The starting design is a nanobody that, in the model, meets its target, a DUF3793 family protein from Atopobiaceae, through all three CDR loops.

Target: MSGNDALEVRRTFGVLEGCDEAESELCREFAETLVRRASAVICGAKPVALYSWCVRDAREMWPESVLEAKLGELFEVYRAALRDHGLEIEPLHFSRSRVMTMAYRPRLVEDVLSDPRNRAFLARSGYCVDGAEGLVRSMRLRLLAFYQTREKDACTCSKAAAHGFPASSEQGFPHEMGLLFGYPLEDVRGFISGGKATCRGAWISYGDVAKSRRRFEALSRIERECRGRYRAGATLGALLESA

Starting nanobody: EVQLQASGGGLVQAGGSLRLSCAASGRTDDSDTYAWFRQAPGKEREFVTAINLLIGATSYTDSVKGRFTISRDNAKNTVYLEMNSLKPEDTAVYYCATSEGDFGLLGFDENGDIYWGQGTQVTVSS

A model of the two together, with the target as the first chain:
């Protein structure tokens, strides 16, 4: 991690002094994971990334409830910093030292909604289509319900249903989020309906092979470039400014 | 680095069954999608099946649908391929692979950040 990122990590906890090694490592892991898992969102090529962060080193230093509280504080500090660059970050679910995380650019989510075909598809599927905030909120609710169902299935004594989340249906993952991952509507529909795939890359295509392969290669190039700059010493801030 | 070990290959008669295992070790925390690929002699490596561990969704190439099942046990870090009703056309070296990926469509970009295991030979005699 470069010297500029180390300074940003210390500022993440709001105090340059007093930040111990475990807290510094947590911040380093956060930034590295965000770049690795959400590089296309950071670089402005995709509206949304959804990923799981498994905390590695700090999970042995604290009880799980303390770790969860420290992660909450960390996300609040980083959220404020990232908003100055048009990036939102949300922890969705914490369990077993693993944080399900959504990183997104509201402006690019608005672009998804600007296509009336996308808007009609999402509306028919029961999502709020009034704007990026409403869409993300309705997607978040479905994601929370999905992860609560998975936690309930892993533990028969789960309390997730008692917290007011819907538990009356077995909801699978909301694959309509493929539009938010930047996938063409045709491919999202094809996957949901179980159509015949035409090729595979960063996602499964159900359309024209040559066009799809060009899209896969363009995305892959952007991700490799972004990650490469970070490994060569660019700060997270620098990556966000050059997007 | 993540390390993958595929095992369970062998010789079986047509109509028989095999179970392949893919054990993952090392830095597995970011390996969300696992896949099986196969390569028959003189052919290009082809996709067989994938599973996304964070969303539980699976995908199969058409020629194996209904015969092959990809799964993961609760112990984590091991992915299985149950192969039933095997045909001579299924003869190949089978490779497991993993990558970091977005949720949704079960993509698996061979040109992306992919970690490959060593192959295991499956031979189906008529």
């Amino acid at each position: 991690m470069s010297g500029n990122d180390a300074l940003e990590v210390r500022r993440t906890f709001g105090v340059l002094e007093g930040c111990d090694e475990a807290e510094s490592e947590l911040c380093r892991e956060f930034a590295e994971t965000l770049v690795r898992r959400a590089s296309a969102v950071i670089c402005g090529a995709k509206p949304v990334a959804l990923y799981s962060w498994c905390v590695r080193d700090a999970r042995e230093m604290w009880p799980e409830s303390v770790l969860e509280a420290k992660l909450g504080e960390l996300f609040e500090v980083y959220r404020a910093a990232l908003r100055d660059h048009g990036l939102e970050i949300e922890p969705l679910h914490f369990s077993r030292s693993r944080v399900m995380t959504m990183a997104y650019r509201p402006r690019l989510v608005e672009d998804v909604l600007s296509d009336p075909r996308n808007r009609a598809f999402l509306a028919r599927s029961g999502y709020c289509v009034d704007g990026a905030e409403g869409l993300v909120r309705s997607m978040r609710l479905r994601l929370l319900a999905f992860y609560q169902t998975r936690e309930k299935d892993a533990c028969t004594c789960s309390k997730a249903a008692a917290h007011g989340f819907p538990a009356s249906s077995e909801q699978g993952f909301p694959h309509e989020m493929g539009l938010l991952f930047g996938y063409p509507l045709e491919d999202v529909r094809g996957f949901i309906s179980g159509g015949k795939a035409t090729c595979r890359g960063a996602w499964i295509s159900y359309g024209d092979v040559a066009k799809s392969r060009r899209r896969f290669e363009a995305l892959s190039r952007i991700e490799r470039e972004c990650r490469g700059r970070y490994r060569a010493g660019a700060t997270l801030g620098a990556l966000l400014e050059s997007a | 680095e993540v390390q993958l070990q595929a095992s369970g290959g062998g010789l079986v008669q047509a109509g028989g069954s095999l179970r392949l295992s893919c054990a993952a070790s090392g830095r597995t925390d970011d390996s969300d999608t696992y896949a099986w690929f196969r390569q028959a002699p003189g052919k290009e490596r082809e996709f067989v099946t994938a599973i996304n561990l964070l969303i539980g969704a699976t995908s199969y190439t058409d020629s194996v649908k209904g015969r092959f099942t990809i799964s993961r046990d609760n112990a984590k870090n091991t992915v299985y391929l149950e192969m039933n009703s095997l045909k001579p056309e299924d003869t190949a070296v089978y490779y497991c692979a993993t990558s970091e990926g977005d949720f949704g469509l079960l993509g698996f970009d061979e040109n992306g950040d992919i970690y490959w295991g060593q192959g295991t030979q499956v031979t189906v005699s008529s």

Numbering is sequential along each chain. Aspartates in CDR1 pair with target R36, R37 and R56, CDR2 touches target M100, R150 and F173, and CDR3 lies against a largely aromatic surface and the loop around target G201. All structures are computed, and every outcome is a prediction drawn from a modeled interface, not a measurement.

The first variant, D102W/N111F, changes CDR3, where D102 forms a salt bridge with target K46 and N111 grazes target S220 and R224. The pair is predicted to reduce binding. W102 packs on target F173 and F181, while binder F103 loses F181 and F111 makes little contact. The added packing may not repay the lost charge pair.

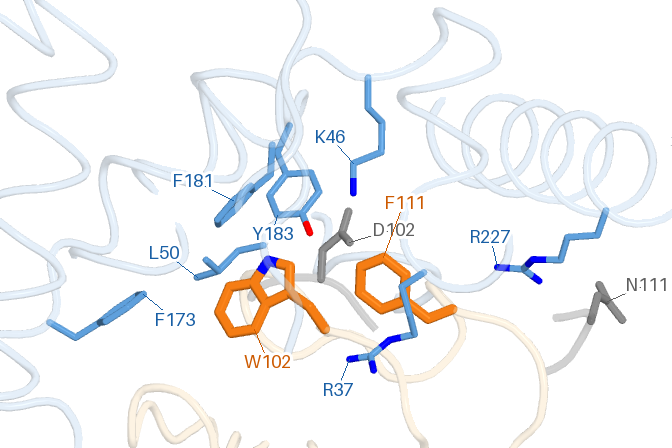
D102W/N111F near target K46, F173 and F181, with old side chains gray, new ones orange and target residues blue. These views use one predicted model apiece and draw its polar contacts as dashes; the text follows the consensus of the predictions, so the two can differ.

I55V/S59Y alters CDR2, where I55 packs on target F173 and S59 hydrogen-bonds to target R200. In the model, it performs on par with the running best, still the starting design. V55 keeps F173, and Y59 packs on target R200 and I204, perhaps offsetting the lost hydrogen bond.

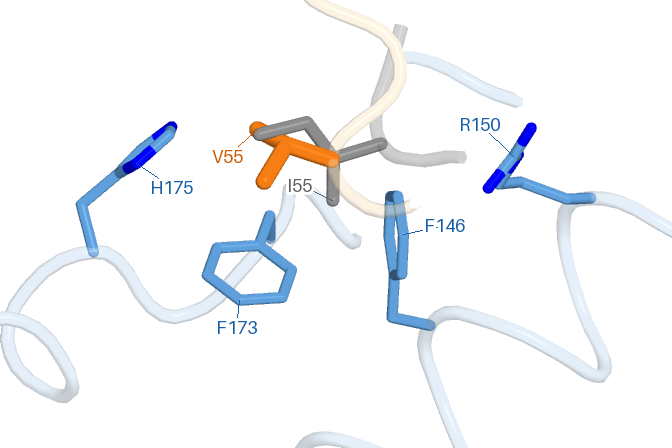
I55V beside target F146, R150, F173 and H175.

L54Y/D109S replaces a CDR2 leucine resting on target S52 and M100, and a CDR3 aspartate whose backbone bonds to target G201. The binder is predicted to match the running best. Y54 exchanges M100 for packing and a hydrogen bond with target R98, while S109 only brushes G201. Gain and loss plausibly cancel.

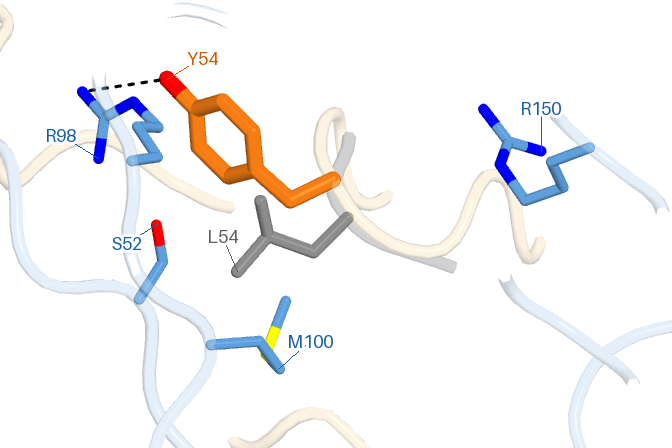
L54Y with target S52, R98 and M100.

I55F/F103Y enlarges I55, which touches target F173, and adds a hydroxyl to CDR3's F103, which packs on target L50, Y51, F173 and F181. The combination is computed to be neutral for binding. Y103 leaves that patch, but F55 covers L50, F173 and F181, suggesting that either loop can supply a ring there.

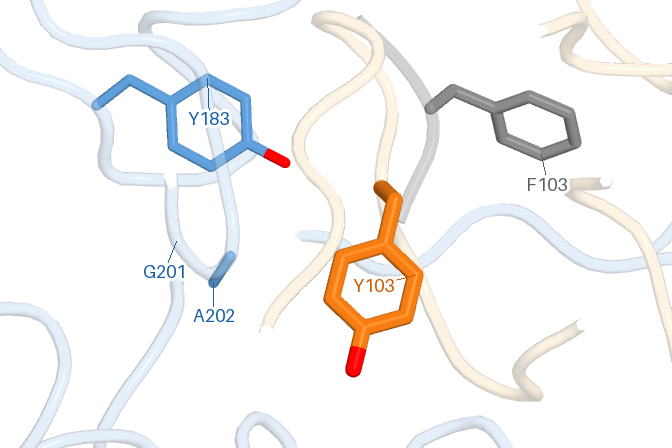
F103Y near target Y183, G201 and A202, with the old binder laid onto the new pose.

L105Y/G112L acts on CDR3, where L105 packs on target Y183, D187, V188, F191 and W203, and G112 has no stable contact. The pair is predicted to enhance binding and becomes the running best. Y105 packs on Y183, F191 and W203, and L112 grazes target R227. An aromatic ring may suit these aromatic neighbors, although neither mutation is tested alone.

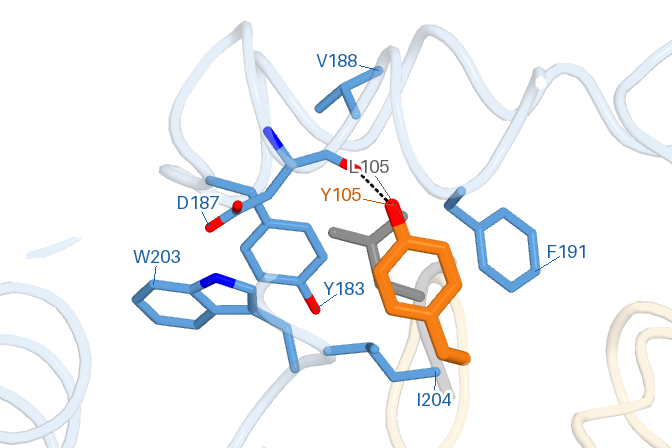
L105Y among target Y183, F191 and W203.

D30A/T58P removes a CDR1 aspartate now paired with target R36 and R56, and a CDR2 threonine that lightly touches target F165. The modeled variant performs worse than the running best. A30 only skims target R98, and P58 has no lasting partner. Losing a negative charge among arginines is a likely cost, and proline may also constrain CDR2.

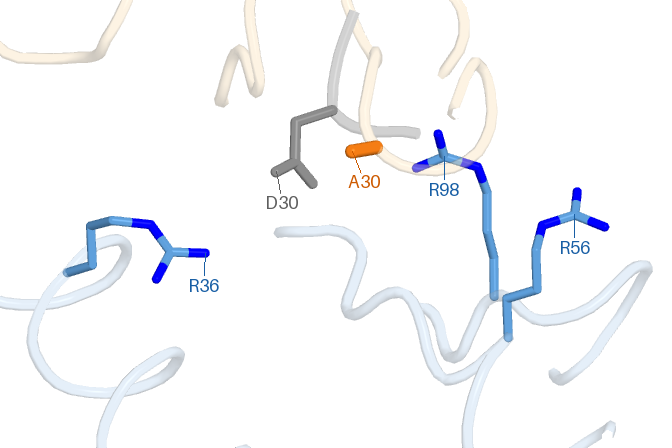
D30A with target R36, R56 and R98.

D102N/L106G changes CDR3's D102, which has no stable contact in the running best, and L106, which packs on target I204. The binder is predicted to outbind the running best, and both mutations are carried forward. The pose shifts: N102 hydrogen-bonds to target K46 and the L50 backbone, G106 grazes I204, and binder G104 gains a backbone bond to target Y183. A neutral amide, which both donates and accepts hydrogen bonds, and a more flexible loop may each contribute.

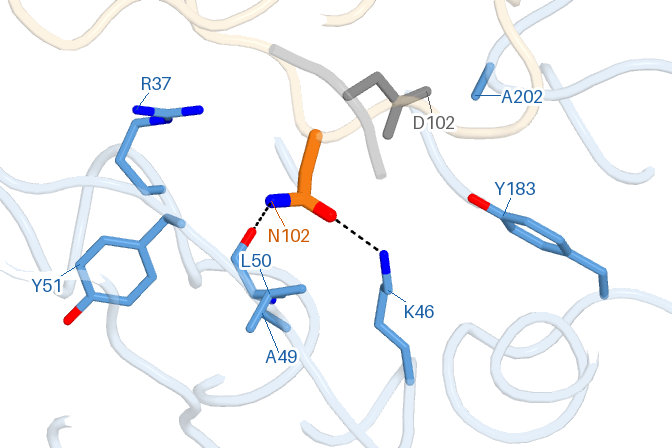
D102N near target R37, K46 and L50.

F103Y/G104L follows in CDR3, where F103 now packs on target A202 and the G104 backbone bonds to target Y183 and A202. The pair is computed to be unfavorable for binding. Y103 keeps A202, whereas L104 packs on target F181 and loses the backbone bonds. Glycine probably permits a close approach that a side chain obstructs.

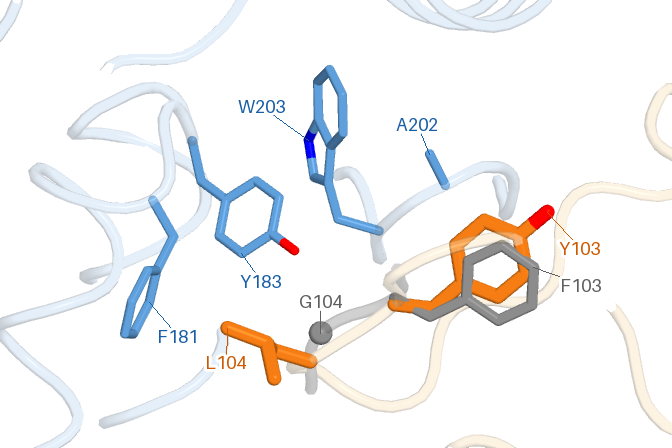
G104L and F103Y with target F181, Y183 and A202.

F108Y/L112P targets CDR3's F108, whose backbone bonds to target R200 and G201, and L112, which now packs on target S220. The prediction is reduced binding. The pose moves, Y108 retains only slight contact with target G201 and A202, and P112 has no steady partner. Binder N102 also loses its hydrogen bonds, so the loop may be displaced as a whole.

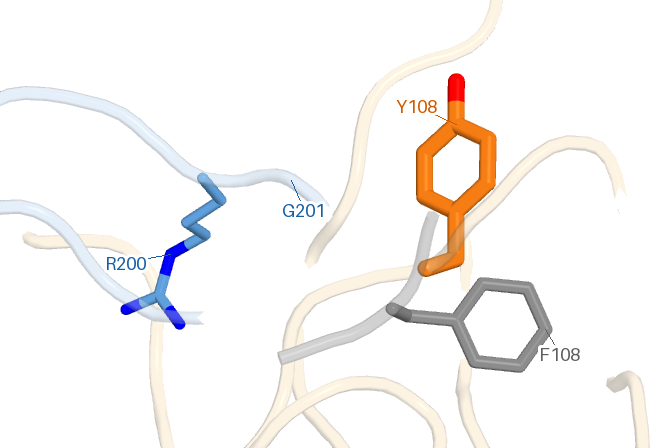
F108Y beside target R200 and G201.

D29G/S31L changes CDR1, where D29 packs on target C54 and bonds through its backbone to target R98, and S31 grazes target R37. In the model, this variant performs better than the running best and replaces it. G29 keeps the R98 bond, and L31 only brushes target R36 and R37. These contacts do not explain the gain, which may be indirect: binder N102 gains a bond to the R37 backbone, and binder R27 moves away from the like-charged target R56.

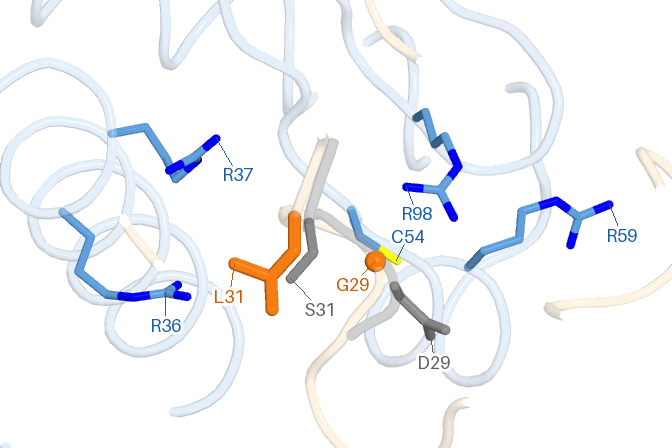
D29G/S31L near target R36, R37, C54 and R98.

G104M/F108L replaces the CDR3 residues whose backbones bond to target Y183 and A202 (G104) and G201 (F108). The binder is predicted to underperform the running best by a wide margin. M104 packs on target L50 and F181, but the backbone bonds at both positions disappear, as do the salt bridges from binder D113 to target R227 and R231. Hydrophobic packing seems a poor substitute for this anchoring.

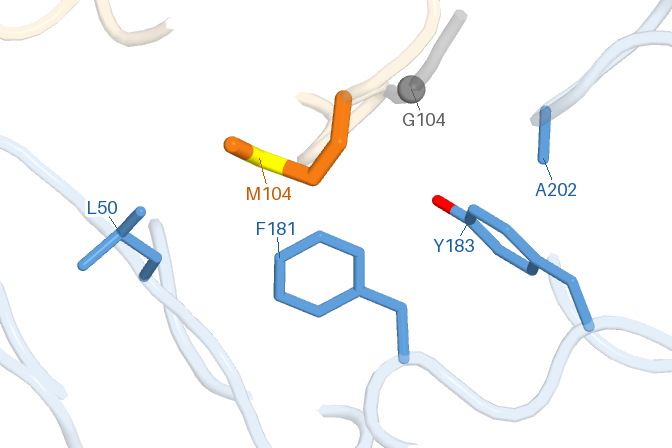
G104M with target L50, F181, Y183 and A202.

G29D/F108L restores the CDR1 aspartate where G29 bonds to target R98, and again replaces F108 at target G201. The combination is computed to be unfavorable for binding. D29 keeps the R98 bond and regains target C54, but the pose shifts and L108 loses steady contact. The phenylalanine ring may help hold its backbone against G201, though the reversion could share the cost.

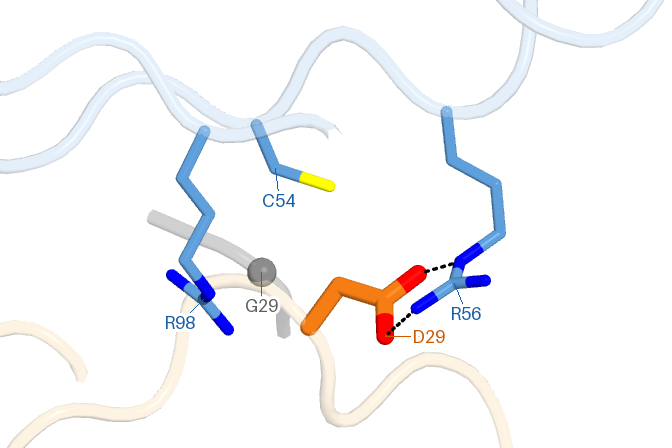
G29D beside target C54, R56 and R98.

L53Y/F108V changes CDR2's L53, whose backbone bonds to target R150, together with F108, bonded to target G201. Binding is predicted to fall sharply. Y53 keeps its bond and adds packing on R150, while V108 merely skims G201. In the shifted pose, binder E100 and N102 lose hydrogen bonds to target R37. Position 108 is again the likelier cause.

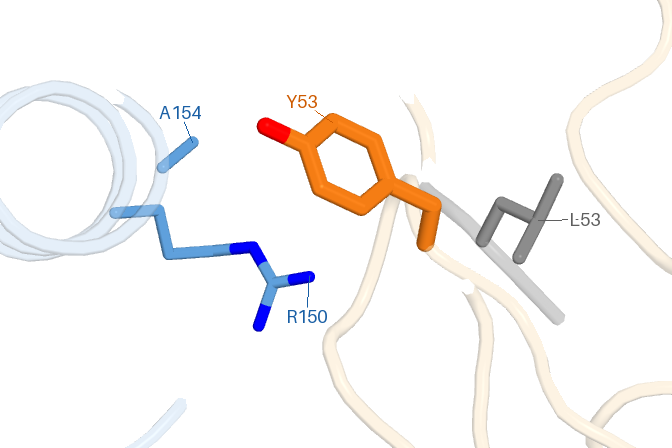
L53Y near target R150 and A154.

N102A/Y105F removes polar groups from CDR3. N102 bonds to the backbone of target R37 and L50, while Y105 bonds to the backbone of target H175 and packs among nearby hydrophobic residues. The modeled variant performs on par with the running best, which is retained. A102 makes only light contacts, and F105 packs on target Y183, D187, V188, F191, W203 and I204. The lost hydrogen bonds may be dispensable, or offset by the ring's packing.

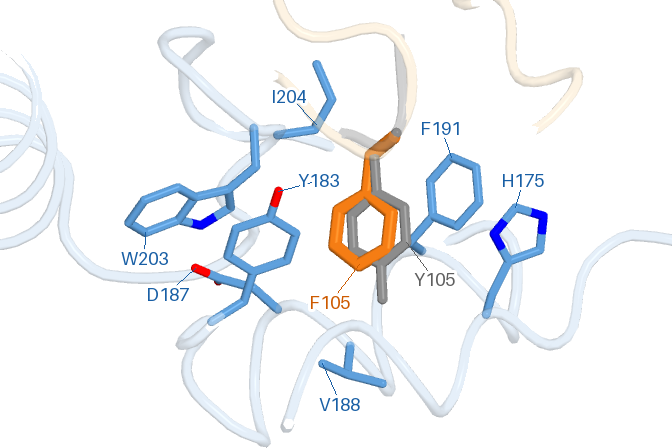
Y105F among target H175, Y183, F191 and W203.

The best design overall is D29G/S31L/D102N/L105Y/L106G/G112L. It is predicted to bind far better than the start, with a confidently modeled interface.

Final nanobody: EVQLQASGGGLVQAGGSLRLSCAASGRTGDLDTYAWFRQAPGKEREFVTAINLLIGATSYTDSVKGRFTISRDNAKNTVYLEMNSLKPEDTAVYYCATSEGNFGYGGFDENLDIYWGQGTQVTVSS

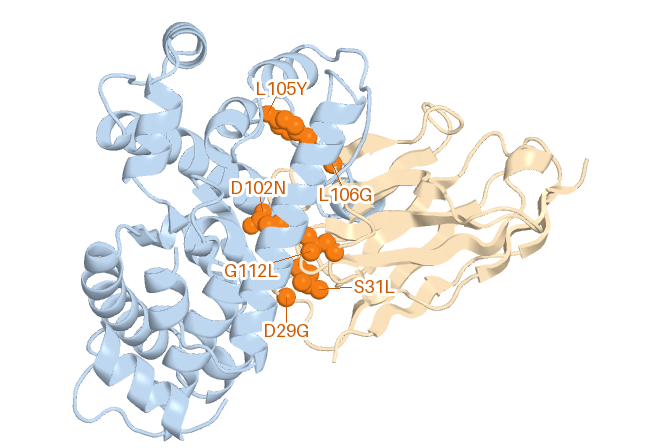
The final complex, with the target pale blue, the binder pale orange and side chains that differ from the start as orange spheres.

For this target, the predictions favor a CDR3 held by backbone hydrogen bonds, with glycine at binder position 104 against target Y183 and A202, and phenylalanine at 108 against target G201. They also favor an aromatic ring at 105 beside target Y183, V188 and F191, a small neutral residue at 102, and acidic residues facing the target's arginines, notably D30 at R36 and D113 at R227 and R231. Binder positions 54, 55 and 59 appear more tolerant. The predictions argue against bulk at 102 or 104, replacing F108 or D30, and proline at 58 or 112. Because every variant pairs mutations, these preferences for individual positions remain inferences.